# Mutating a nanobody against a Cardiobacterium DUF4878 protein

The target, a DUF4878 domain-containing protein from Cardiobacterium: MKKHLFPLIAALAFPLAHAADSALDAARLFFEAVRDQQGAAAVAQLAIPADQRDAFQKMIDNGDITRIFAEHGGIERFSIDETGVKDTQHQLVRVTVHSKDGNSAPFGDILIIHTDDRGWLVDARSF

The starting nanobody: EVQLVESGGGVVQPGGSLRLSCVASRIIISSIKVAWYRQTPGNQRDWLATIGRFGVTDYADSVKGRFTVSRDNAKNTVYLQMNSLRPEDTALYYCRDENRGYWGQGTLVTVSS

Computed backbone of the complex, before any changes:
């Protein structure tokens, strides 16, 4: 009984080391982590100065970002659209927030950058 | 329509400090990326510092370590704390909504001995 539980728990609990294959995937993973208040997962998709990483993670974990949208019942989803501005190392995407009450509002244009060691990441300086 | 109003400019001696304010109306300040710029006569506006919606900051090399951008969401305000001021910091200072491209009216800072 315990053996069945341990393999199943381990398979479910272990987060992957990411390697987002596209800029759109990196953006999706980041904004889903923001919606779900998963600070470690959000930072894993983020290019951010090292001295600001822990503060950003804590802000997501505490719900500080998602609280802005509580007036509309919370975040249902983000939609991410290509802008056509891209090269081999950069892609600019347009992000819209869709709230649970049906409200939609622009989040903004967000830069996704390709790094040698971590693949595509959201660039925190584009917020 | 979004409005940004700068204040806090004035005359200060070299080595002194000044805090500029950028108060937003008709928009929540934490929903936009705000930057500070400055301009001297006959020149382009120079970027100085930015604070993003999630509080991530960035600085031009010329002011890094001396200037600090911050935000107070309750007052709907972004600040620029300017320390160790130099005569070459004399300029008209603007805040800007980086998402929409709107500028404030500017506040004058004079650093003179």
């Amino acid at each position: 009984m315990k053996k069945h539980l341990f393999p199943l728990i381990a398979a479910l609990a272990f987060p992957l080391a990411h390697a987002a294959d596209s800029a759109l995937d990196a953006a999706r993973l980041f904004f889903e982590a923001v919606r779900d208040q998963q600070g470690a997962a959000a930072v894993a998709q983020l290019a951010i100065p090292a001295d600001q990483r822990d503060a950003f993670q804590k802000m997501i974990d505490n719900g500080d970002i998602t609280r802005i949208f509580a007036e509309h019942g919370g975040i249902e989803r983000f939609s991410i659209d290509e802008t056509g501005v891209k090269d081999t190392q950069h892609q600019l995407v347009r992000v819209t927030v869709h709230s649970k009450d049906g409200n939609s509002a622009p989040f903004g244009d967000i830069l996704i950058i390709h790094t040698d060691d971590r693949g595509w990441l959201v660039d925190a300086r584009s917020f | 329509e979004v409005q940004l109003v700068e204040s806090g400019g004035g005359v200060v001696q070299p080595g002194g400090s000044l805090r500029l304010s950028c108060v937003a109306s008709r928009i929540i300040i934490s929903s936009i990326k705000v930057a500070w710029y400055r301009q001297t006569p006959g020149n382009q506006r120079d970027w100085l510092a930015t604070i993003g919606r999630f509080g991530v900051t960035d600085y031009a090399d010329s002011v890094k370590g001396r200037f600090t951008v911050s935000r107070d969401n309750a007052k709907n305000t972004v600040y620029l704390q300017m320390n160790s001021l130099r005569p070459e910091d004399t300029a008209l200072y603007y805040c800007r909504d980086e998402n929409r491209g709107y500028w404030g009216q500017g506040t004058l800072v004079t650093v003179s001995s």

The site combines target helix residues, including F56, M59, I65, I68, F69, A124 and R125, with F107 on a strand and I48 and F127 in loops. Numbering is sequential along each chain, with no antibody scheme. All structures and binding effects here, however plausible, are computed and not measured.

Each mutant is compared with the baseline, the best design so far. Initially that is the starting nanobody, which the model cannot place reliably on the target.

1. What does G52→W do in the nanobody's CDR2 loop? The mutant is less likely to bind, by the model. Neither version docks convincingly, so contacts cannot explain the cost of the added bulk.

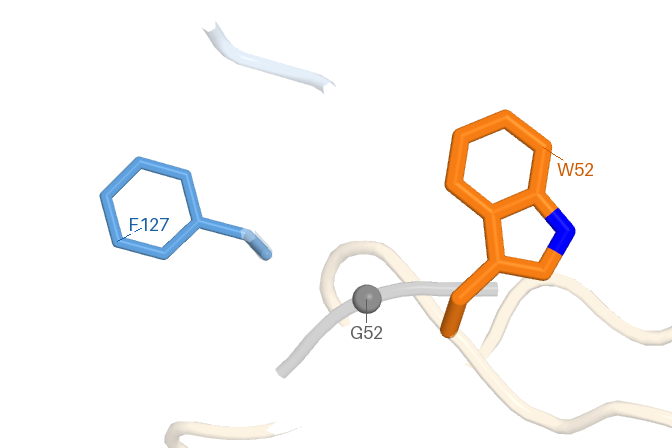
G52→W beside target F127, with the old side chain gray, the new one orange and target residues blue. These views use one predicted model apiece and draw its polar contacts as dashes; the discussion ignores those that don't recur across predictions.

2. How does G52→S compare? The model rates it less likely to bind. Serine is far smaller than tryptophan, but the placement stays uncertain, leaving no contacts to interpret.

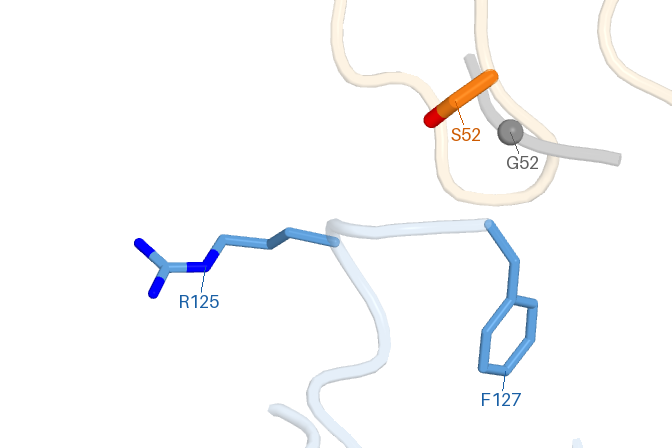
G52→S with target R125 and F127.

3. What about F54→V, also in CDR2? Binding is predicted to be less likely. Valine keeps the hydrophobic character but gives up the ring, and neither version has a dependable position.

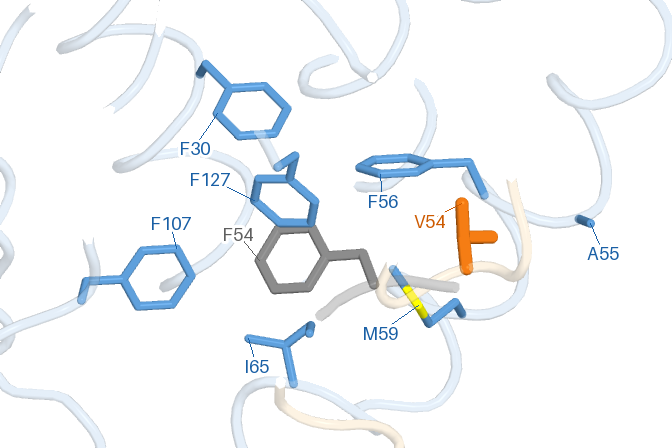
F54→V with target F56, M59, I65, F107 and F127.

4. What happens with S31→K + K33→Q in CDR1? This mutant is more likely to bind, by the model, and becomes the baseline. A defined pose emerges, with nanobody Q33 hydrogen-bonding to the backbone of target R125, while K31 makes no lasting contact. A neutral amide may suit the neighborhood of an arginine better than lysine does, but the mutations arrive together, so neither can claim the credit.

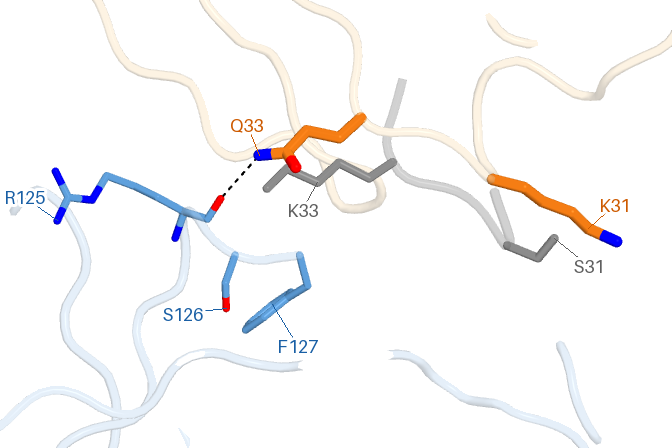
S31→K + K33→Q with target R125, S126 and F127.

5. How does F54→N + V56→H fare in CDR2? The model finds it much less likely to bind. In the baseline, nanobody F54 rests against target F56, M59, I65, F107 and F127, and nanobody V56 against target I48, F56 and A124. The mutant has no reliable placement, plausibly because both replacements bring polar groups to a greasy surface.

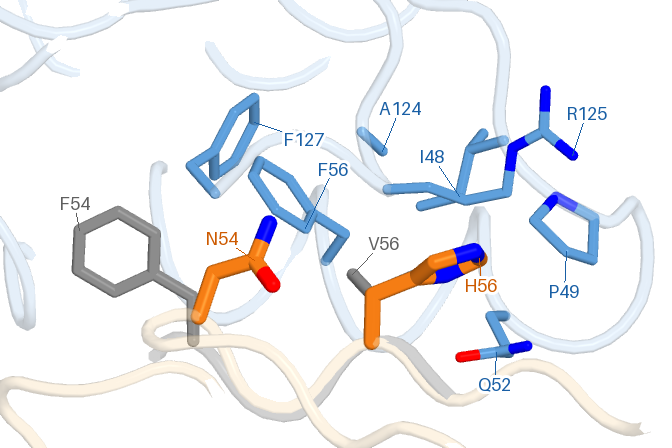
F54→N + V56→H laid onto the baseline's pose, with target I48, F56, A124 and F127.

6. What does G55→W do in the same loop? It makes binding more likely, by the model, and is carried forward. Glycine only grazes target Q52, whereas tryptophan lies against target M59, I65 and I68. Nanobody F54 also picks up target I68 and F69, so the gain probably comes from covering more hydrophobic helix surface.

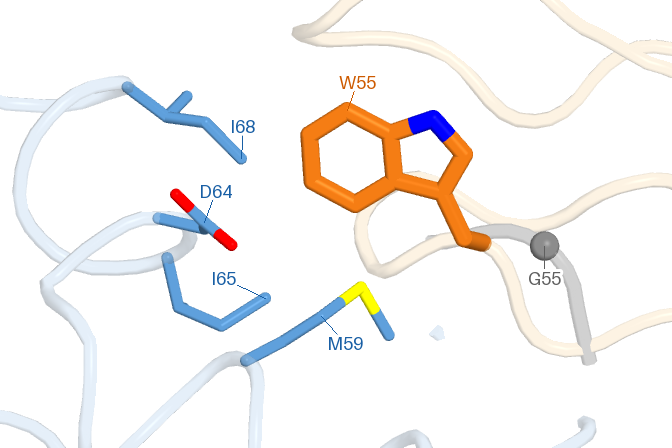
G55→W with target M59, D64, I65 and I68.

7. How does G52→M do on this baseline? Predicted binding becomes much less likely. The nanobody's glycine just brushes target F127, and with methionine the pose turns uncertain. There may be no room for a side chain, or the loop may need glycine's backbone freedom.

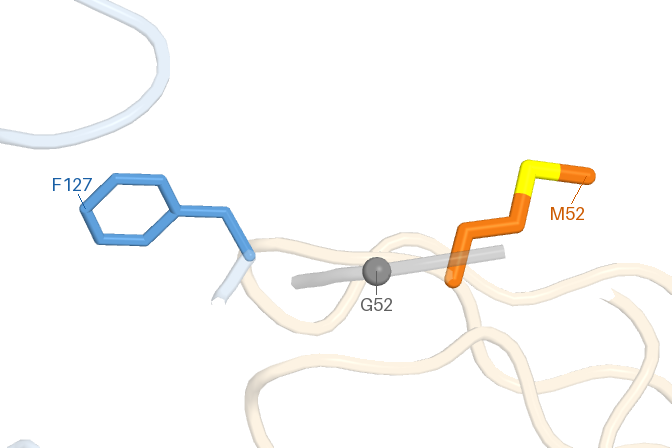
G52→M beside target F127.

8. What comes of R53→K + V56→H in CDR2? The pair is much less likely to bind, by the model. Nanobody R53 leans on target F107 and hydrogen-bonds to its backbone, while V56 meets target I48, F56 and A124. The mutant no longer docks clearly. Lysine keeps the charge but lacks arginine's flat tip, and histidine is bulkier and more polar than valine, so either could be responsible.

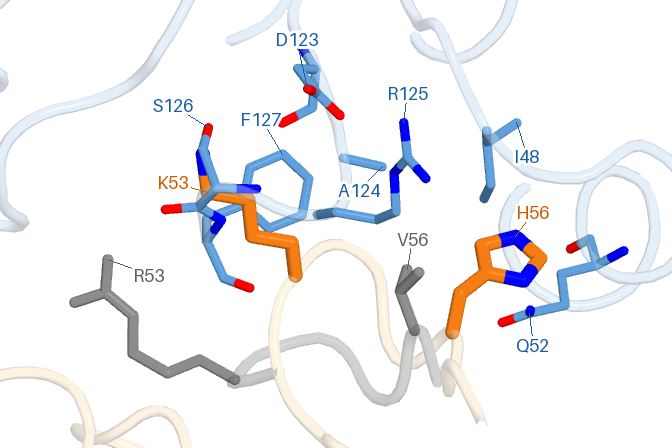
R53→K + V56→H laid onto the baseline's pose, with target I48, A124, R125 and F127.

9. Where does F54→W lead? To a mutant the model considers less likely to bind. Like phenylalanine, tryptophan meets target F56, I65, F107 and F127, but it trades target I68 and F69 for F30, F31 and V34. The larger ring seems to settle differently, and its new neighbors apparently do not make up for those lost.

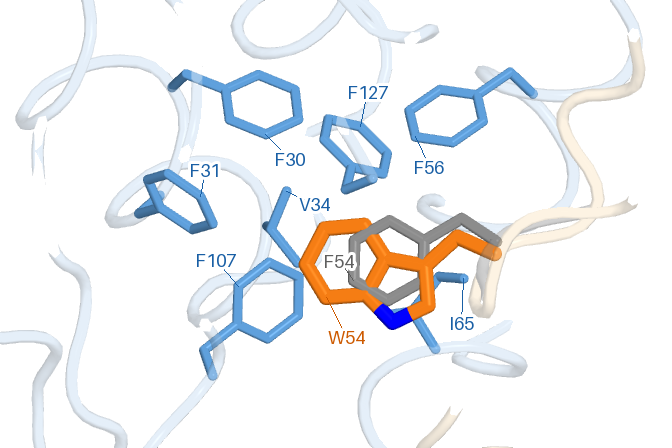
F54→W with target F30, F31, V34, F56, I65, F107 and F127.

10. What does G52→S do now that the baseline has a defined pose? By the model, binding is much less likely. Glycine's light touch on target F127 gives way to an uncertain placement. Serine, methionine and tryptophan have all fared worse, which suggests that having any side chain here is the problem.

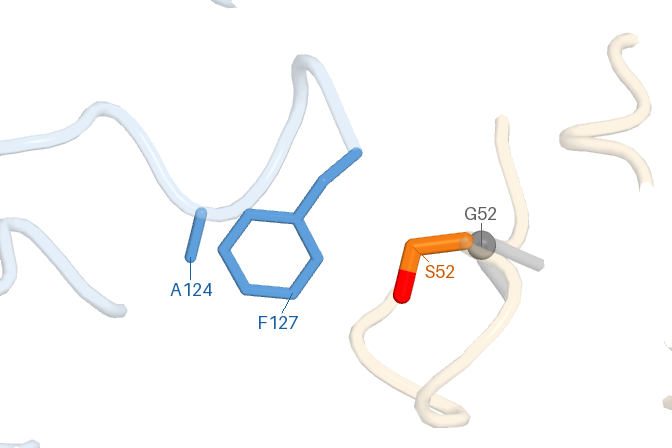
G52→S with target A124 and F127.

11. And R53→W + F54→I? This mutant is predicted to be much less likely to bind, and cannot be placed reliably. It replaces both the arginine that bonds to target F107's backbone and the ring nestled among target F56, I65, I68, F69, F107 and F127. Hydrophobic character alone seems insufficient, though the two effects cannot be separated.

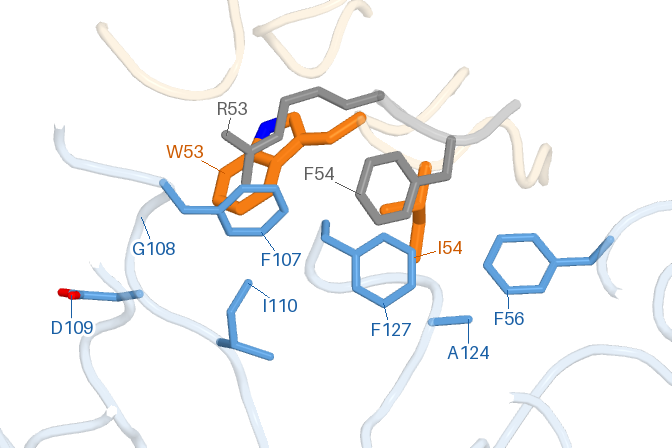
R53→W + F54→I laid onto the baseline's pose, with target F56, F107, G108 and F127.

12. What is the effect of Q33→L in CDR1? The model makes binding much less likely. In this baseline, the glutamine hydrogen-bonds to the backbone of target R125 and F127 and rests against F127. Leucine is similar in size but its side chain cannot form those bonds, which may be why the pose is lost.

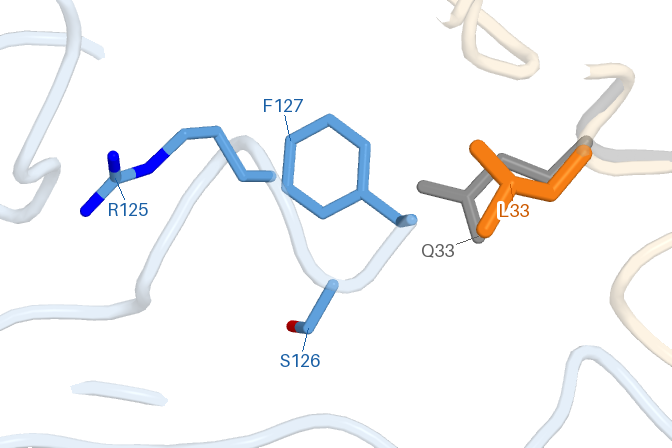
Q33→L laid onto the baseline's pose, with target R125, S126 and F127.

13. How does I28→S fare, also in CDR1? It is much more likely to bind, by the model, and becomes the baseline. Isoleucine only skims target E71, and serine has no consistent partner, so the contacts do not explain the gain. Removing a greasy side chain from the interface's edge might help, as might a change in loop shape.

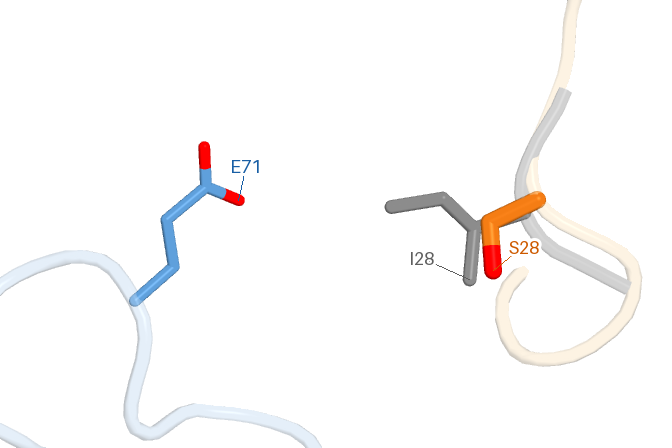
I28→S beside target E71.

14. What does V56→T do in CDR2? The predicted chance of binding drops sharply. Threonine has nearly valine's shape, but puts a hydroxyl where a methyl would sit among target I48, F56 and A124. The pose becomes unreliable, suggesting that this spot needs a nonpolar group.

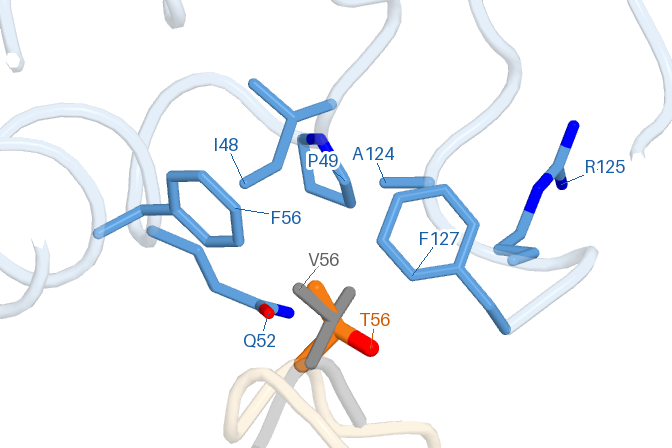
V56→T with target I48, P49, F56 and A124.

15. And V56→I? The model judges it less likely to bind. Isoleucine keeps the pose and valine's partners, target I48, F56 and A124, so the contacts alone give no reason. Its extra carbon may crowd a snug space.

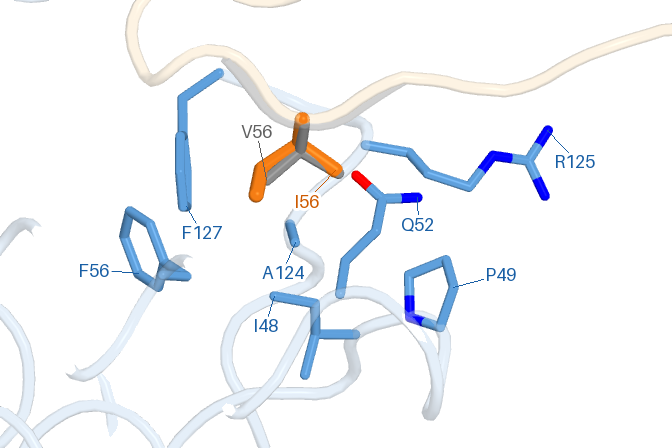
V56→I with target I48, P49, F56 and A124.

16. What about V56→L? Binding is much less likely, by the model, and no dependable pose against target I48, F56 and A124 remains. Leucine is as large as isoleucine but branches farther from the backbone. Together, the substitutions suggest that size, branching and nonpolar character all matter here.

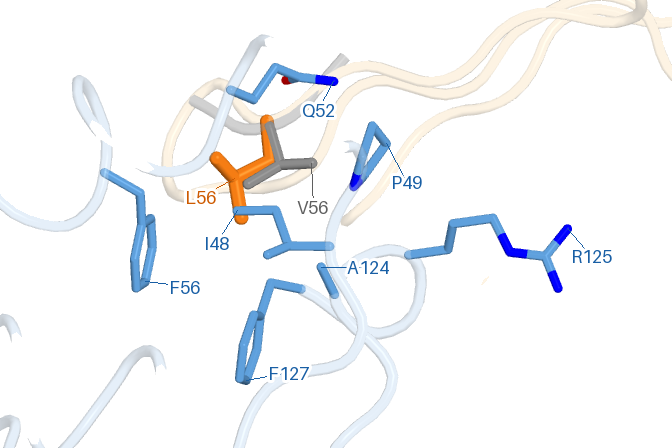
V56→L with target I48, P49, F56 and A124.

17. What follows from R53→G? The mutant is much less likely to bind in the prediction. Arginine lies against target F107 and F127 and hydrogen-bonds to F107's backbone. With glycine the placement is uncertain, probably because the side chain is gone and the loop is floppier.

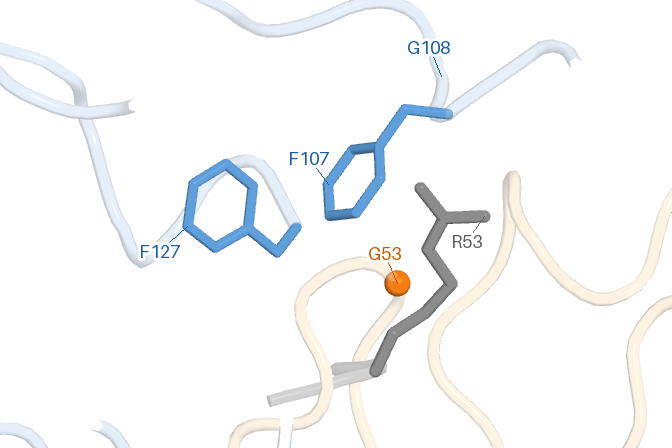
R53→G with target F107, G108 and F127.

18. How does F54→N do by itself? By the model, it is much less likely to bind. A small polar amide replaces the ring that meets target F56, I65, I68, F69, F107 and F127, and the docking becomes unreliable. Asparagine presumably can neither fill this hydrophobic hollow nor satisfy its hydrogen-bonding groups there.

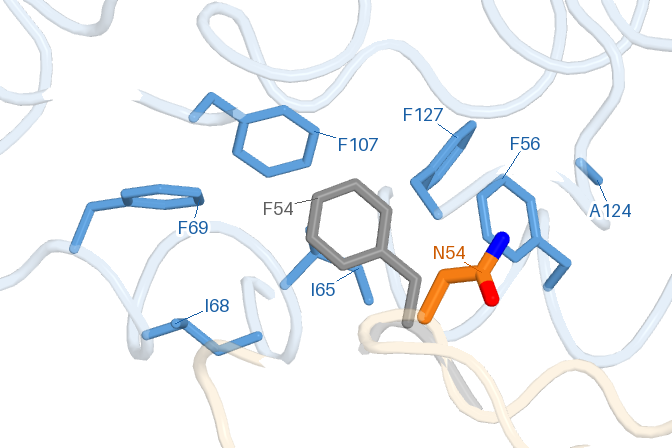
F54→N laid onto the baseline's pose, with target F56, I65, I68, F69, F107 and F127.

19. What does G52→E + F54→P do? The model rates it much less likely to bind and finds no clear placement. A charge replaces the glycine beside target F127, while proline removes the ring from the hydrophobic hollow and constrains the loop. Either change could account for the result.

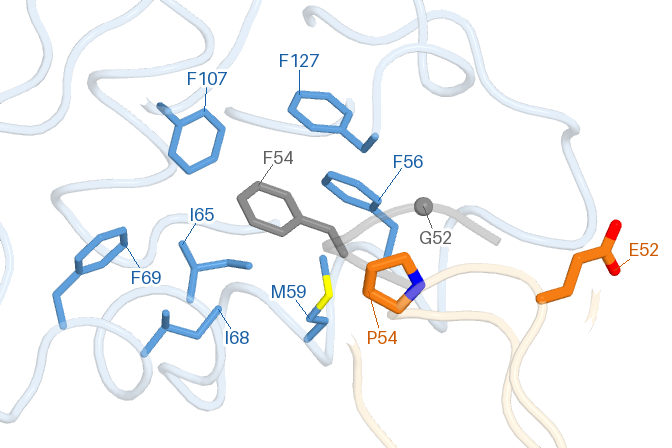
G52→E + F54→P with target F56, I65, I68, F69, F107 and F127.

The best design overall carries I28→S + S31→K + K33→Q + G55→W. It is predicted to be much more likely to bind than the starting nanobody, though confidence in its interface is only moderate.

Its sequence: EVQLVESGGGVVQPGGSLRLSCVASRISISKIQVAWYRQTPGNQRDWLATIGRFWVTDYADSVKGRFTVSRDNAKNTVYLQMNSLRPEDTALYYCRDENRGYWGQGTLVTVSS

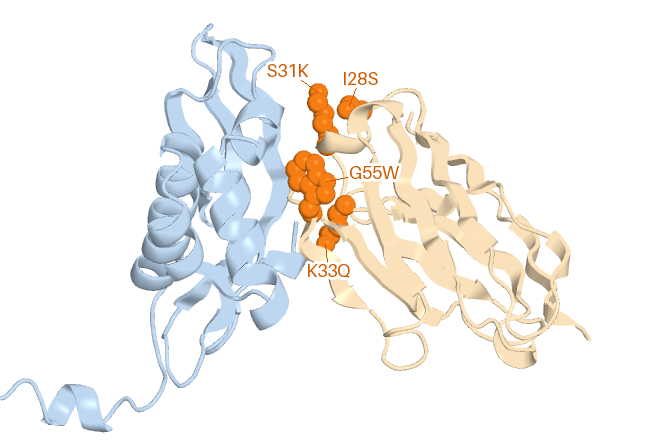
The whole final complex, with the target pale blue, the nanobody pale orange and side chains that differ from the start as orange spheres.

So what does this target want? The predictions favor a hydrophobic CDR2 core: phenylalanine at nanobody position 54 among the target's aromatic and isoleucine side chains, tryptophan at 55 across target M59, I65 and I68, and valine at 56 against target I48, F56 and A124.

Around that core, they favor hydrogen bonds to the target's backbone, from nanobody Q33 to target R125 and from nanobody R53 to target F107. Nanobody T57 adds a backbone hydrogen bond to target Q52, and D58 a salt bridge with target R125, although neither position was varied. Serine is preferred to isoleucine at nanobody position 28, for reasons that remain unclear.

On the nanobody, the predictions argue against a side chain at 52, leucine at 33, losing the arginine at 53, and anything larger, smaller or more polar at 54. At 56, even valine's closest relatives fare worse.